Mutations in a minibinder against a BON domain-containing protein

The target is a BON domain-containing protein from Burkholderiaceae.

Target sequence: MIKIRWSGAIVFAAVALASLNSQAQGGESFSSGPATASSTKAVKAADRALQRSVRKALAKTKGLTITAVTVKARSGVVVLEGSVVDQSQGDLAAEVAAKVPGVNSVKNDLTVRPIQ

Starting binder sequence: SEEAERERRREEIFRVIDAFLRAIDRRIRGKGLTDRKEMKRAARRIFRRFMRRYRGDEEMREVLEQLFENFVEELD

Co-folded model of the target and the binder:
């Protein structure tokens, strides 16, 4: 079992990295004005806490493999990056992330890389 | 162009993710590790090596931190 999951990294290596066509057409703008400059440390801490919460929710989701998935969180906007083995994994990851408290929107930038 | 540069960066990140996971796999297989604590130590050694290589690249270091945490959580 562990070899098979870790051999997924070998499968990833056999597949040329596809360029990400991730010009995400999100509904949310990040150019909203700054909230407060004096609380930059608190904002970063909140962003890291949200990122961790999303990651933990993804990790607890049965049927979802997040070995090559990374999460970015900024002011309630979550971006999922990396790769999943099929589209249903990507859809599930985005659905789970959207349900995490504090997430206002999810941008799904995951790439599908089938194991073959 | 700026779009080509963004694409190159994204490709670099994918290459690093792949290299990191492969390095962990090679070390675990090369040493025949089957105990979870030993596997975590092997992964941490690889993690520290990559973190040194990407000193000054905060985005890549955050990616590596998440990949390492993903690995640890999958073992637990």

All structures and binding changes described here come from computational prediction, and none has been measured.

Variant 1. L67S replaces a leucine in the binder's third helix that rests against target A68 and T70. The result is a predicted loss, and the starting design is kept. The variant cannot be placed reliably on the target, probably because serine is too small and polar to cover this patch.

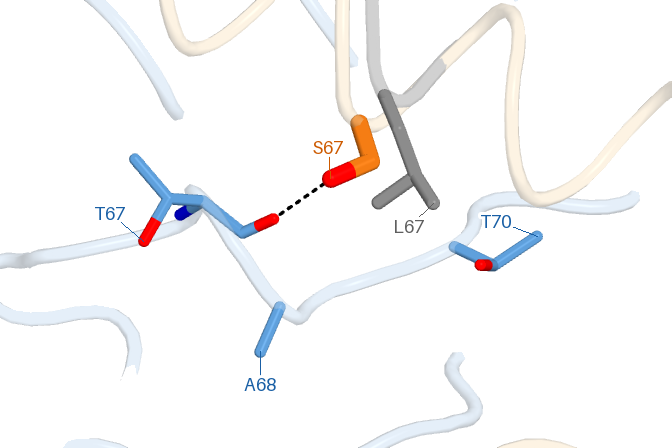
Binder L67S near target T67, A68 and T70, with the old side chain in gray, the new one in orange and target residues in blue. These views use one predicted model apiece and draw its polar contacts as dashes; a bond that most other predictions lack is treated as absent in the text.

Variant 2. Q66L removes a third-helix glutamine that contacts target Q51, R55, T70 and V71 and hydrogen-bonds to the V71 backbone. The mutation is computed to be strongly unfavorable and is dropped. No dependable binding position emerges. Leucine has similar bulk but no amide, which suggests that the hydrogen bond matters.

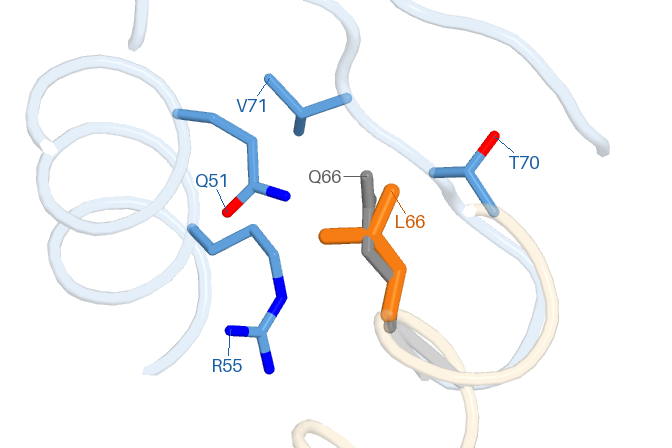
Binder Q66L, overlaid on the earlier pose, with target Q51, R55, T70 and V71.

Variant 3. R29L, Q66T and N70W come together. Binder R29, in the first helix, has no lasting target contact, Q66 bonds to target V71, and third-helix N70 hydrogen-bonds to target R55 and the backbone of I66 and V69. A large predicted loss rules out the set. The binder's placement becomes uncertain. Losing both amides is a plausible cause, though no single mutation can be blamed.

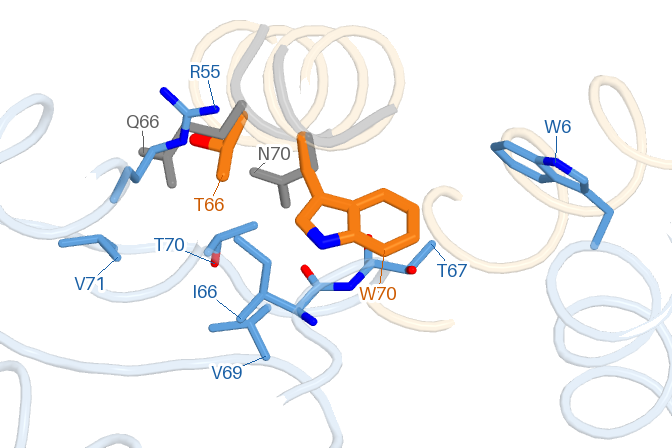
Binder Q66T and N70W, overlaid on the earlier pose, with target residues including R55, I66, V69 and V71.

Variant 4. R22K changes a first-helix arginine that only grazes target A9. Predicted binding is essentially unchanged, so the starting design stays. The lysine makes no consistent contact, and as the binder shifts, its D18 pairs with target R113 while its E65 leaves target R48. These changes may offset each other.

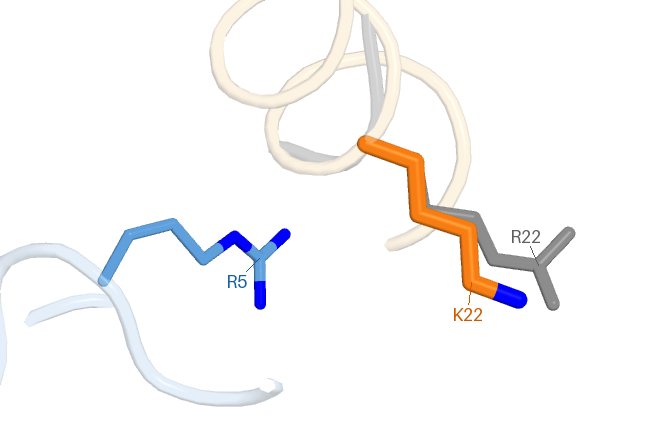
Binder R22K near target R5, with the old binder overlaid on the new pose.

Variant 5. I17R replaces a first-helix isoleucine lying against target A68. It brings a large predicted gain and becomes the best design so far. The arginine lies along target T70 and hydrogen-bonds to it and to the backbone of A68 and E81. The binder shifts, adding a hydrogen bond from its Q66 backbone to target R55 and easing its E59 away from the like-charged target E81. Arginine's reach and polar tip probably exploit partners that isoleucine could not use.

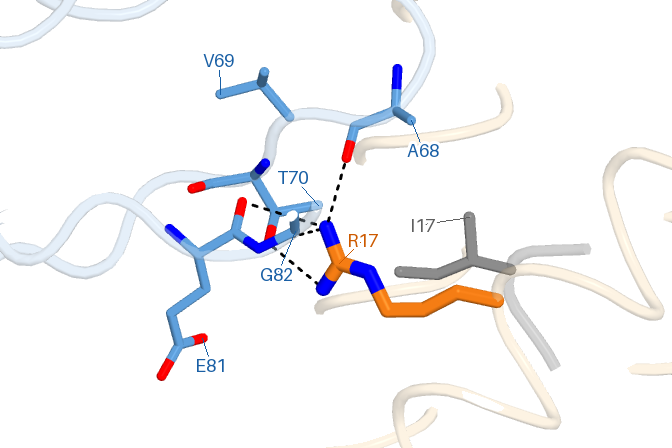
Binder I17R with target A68, V69, T70, E81 and G82.

Variant 6. E62K reverses the charge of a third-helix glutamate that hydrogen-bonds to target Q51. This is computed to be highly unfavorable and is not kept. The complex has no well-defined arrangement. Lysine may both forfeit the bond and be repelled by the arginine-rich target helix.

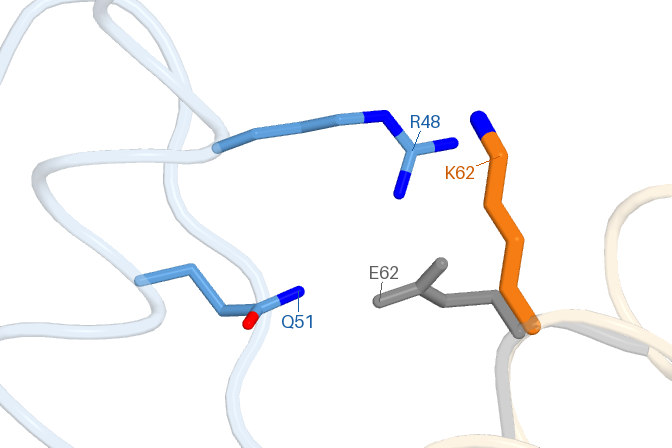
Binder E62K, overlaid on the earlier pose, with target R48 and Q51.

Variant 7. L67S is made in the I17R design, where the leucine still covers target A68 and T70. A predicted loss follows, and leucine stays. Serine merely brushes target T67, and the binder shifts, with its R17 no longer lying along target T70 and its L21 leaving target A68. The leucine seems to help seat its neighbors.

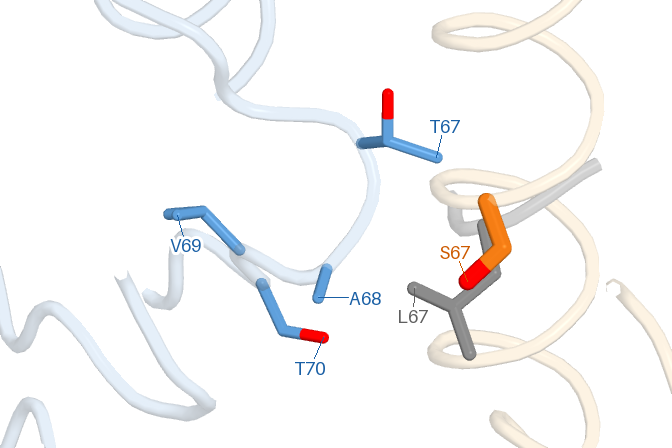
Binder L67S with target T67, A68, V69 and T70.

Variant 8. R8A and R10K in the first helix accompany D76N at the binder's C-terminus. None of the original residues has a persistent target contact. The combination is computed to be favorable and is carried forward. The pose shifts, but the new residues also lack stable contacts, so the interface does not explain the gain, and no one mutation can be credited.

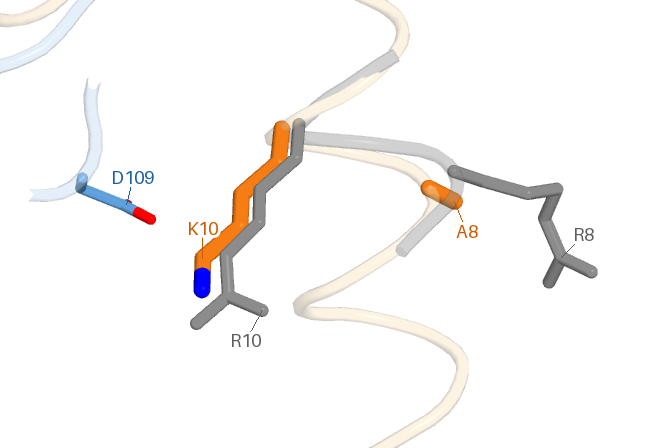
Binder R8A and R10K with target D109.

Variant 9. L21I, E62V and V63I are combined. In the binder, first-helix L21 rests on target A68, E62 bonds to target Q51, and third-helix V63 skims target T70. The outcome is a large predicted loss, and all three are discarded. Binder I21 reaches target W6, T67 and A68, and I63 still only skims T70. Binder V62 loses the bond to Q51, while Q66 takes up Q51 and gives up its backbone bond to target R55. This rearrangement may be costly, but the mutations cannot be separated.

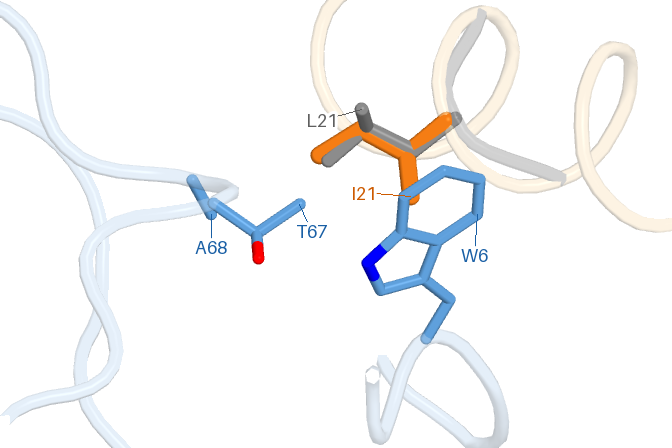
Binder L21I with target W6, T67 and A68, the old binder overlaid on the new pose.

Variant 10. L67S now enters the design from variant 8, removing the leucine over target A68 and T70. It is computed to be strongly unfavorable and is set aside. Serine hardly reaches target T67, and binder R17, L21 and Q66 each lose a contact. New salt bridges from binder K10 and E11 to target D109 and R113 apparently cannot make up for the central packing.

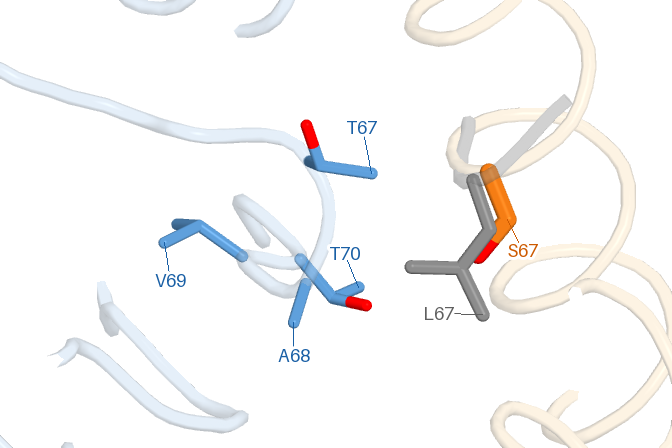
Binder L67S beside target T67, A68, V69 and T70.

Variant 11. E74Q neutralizes a third-helix glutamate in marginal contact with target T67. The change yields a predicted loss, so glutamate remains. The pose moves, but glutamine touches T67 just as lightly, leaving no clear explanation in the contacts.

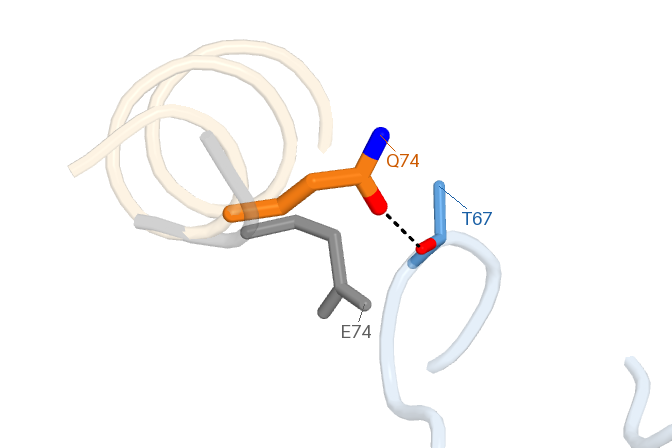
Binder E74Q with target T67.

Variant 12. D18I replaces a first-helix aspartate that forms a salt bridge with target R113. The mutation is computed to be unfavorable and is left out. In a shifted pose, isoleucine meets target A13, a nonpolar contact that seems a poor exchange for the charge pair.

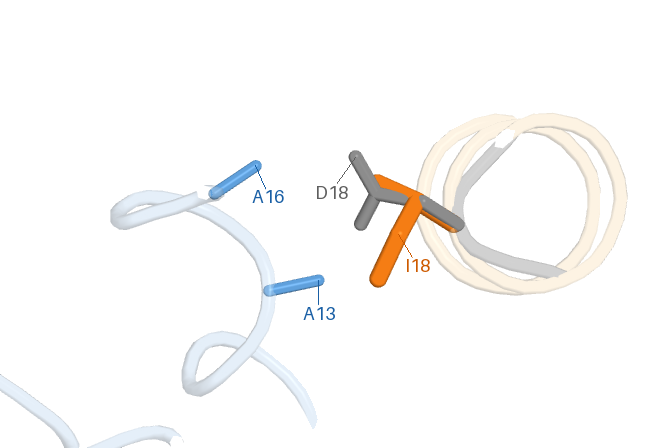
Binder D18I with target A13 and A16, the old binder overlaid on the new pose.

Variant 13. R17D changes the binder arginine that at this stage hydrogen-bonds to target T70 and the A68 backbone and forms a salt bridge with target E81. The predicted loss is large, and arginine is retained. No trustworthy pose is found. Aspartate is probably too short to reach these partners, and its charge would oppose E81.

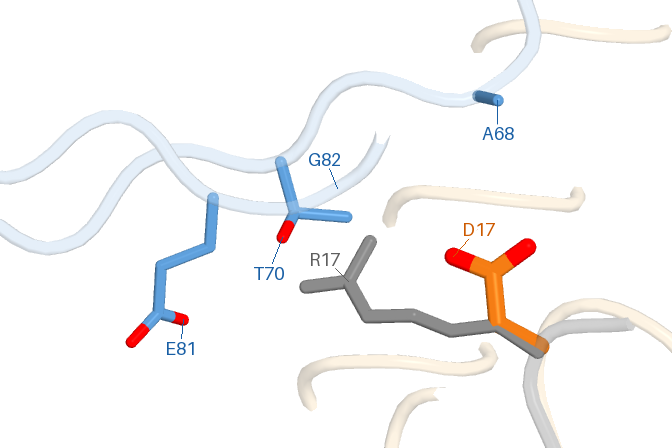
Binder R17D, overlaid on the earlier pose, with target A68, T70, E81 and G82.

Variant 14. F14A trims a first-helix phenylalanine that just brushes target R113. With a predicted gain, this becomes the best design so far. Alanine makes no lasting contact, but binder R17, one helical turn away, now leans on target A68 instead of T70. Removing the ring may give the arginine room to settle.

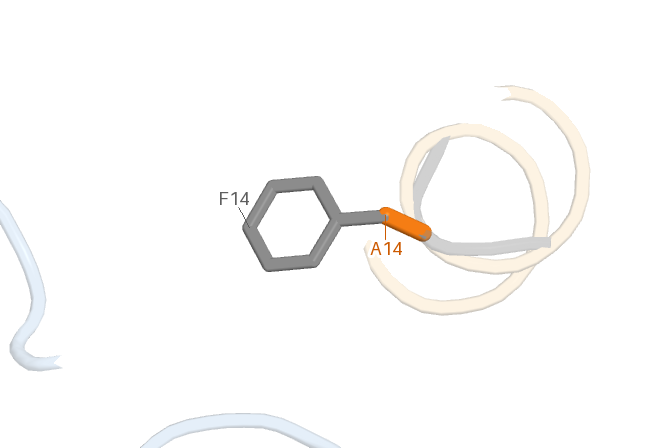
Binder F14A, with the old binder overlaid on the new pose and no target residue close enough to draw.

Variant 15. L67S is applied to the F14A design, whose leucine sits against target A68 and T70. A large predicted loss results, and the mutation is rejected. Serine has only a glancing contact with target T67, the binder moves, and its R17 leaves target G82. Again, the leucine's nonpolar bulk appears to hold the interface in place.

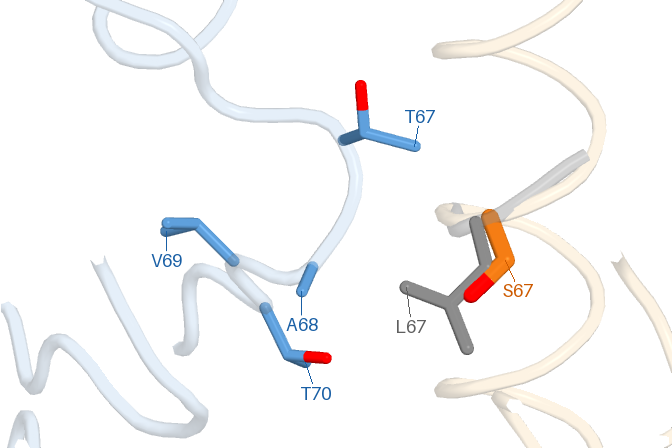
Binder L67S alongside target T67, A68, V69 and T70.

Variant 16. K31G removes a first-helix lysine with no regular target contact. The computed effect is about neutral, and the mutation is not adopted. Although the pose shifts, glycine makes no stable contact either, consistent with a position outside the interface.

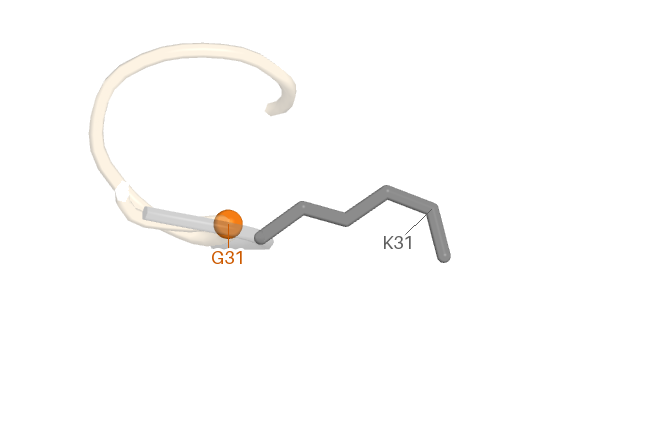
Binder K31G, with the old binder overlaid on the new pose and no target residue close enough to draw.

The best design overall is variant 14, carrying R8A, R10K, F14A, I17R and D76N. It shows a large predicted gain over the start, and its interface is modelled with confidence.

Final binder sequence: SEEAEREARKEEIARVRDAFLRAIDRRIRGKGLTDRKEMKRAARRIFRRFMRRYRGDEEMREVLEQLFENFVEELN

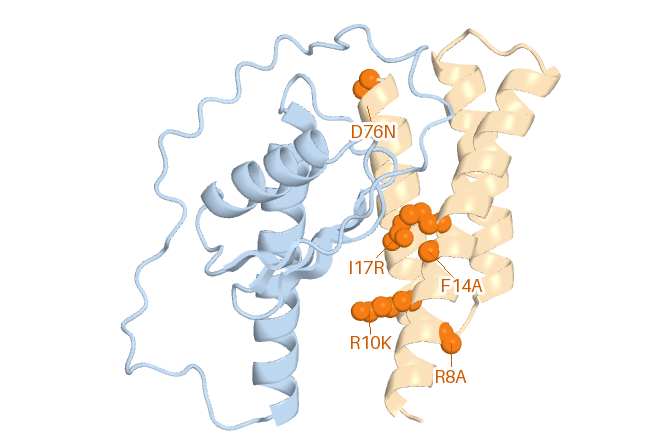
The whole final complex, with the target pale blue, the binder pale orange and side chains that differ from the start as orange spheres.

Against this target, the predictions favor a binder that combines hydrogen bonds with nonpolar packing along target I66 to V71. Binder position 17 is best served by arginine, which in the final model bonds to target T70 and lies against A68 and G82, and a small residue is preferred at nearby position 14. Binder L67 supplies the nonpolar bulk over target A68 and T70, with L21 beside it on T67 and A68. The amides of binder Q66 and N70 meet the exposed target backbone at I66, V69 and V71, although N70 was never changed alone.

Around this center, the final model places binder glutamates against polar and basic target residues: E62 with Q51, E69 with R52 and R55, and E59 with K72. Binder M39, F71 and L75 gather around target W6. Of these positions, only 62 was varied. The predictions argue most strongly against serine at binder position 67, leucine at 66, aspartate at 17 and lysine at 62, and they also favor keeping the acidic side chains at 18 and 74.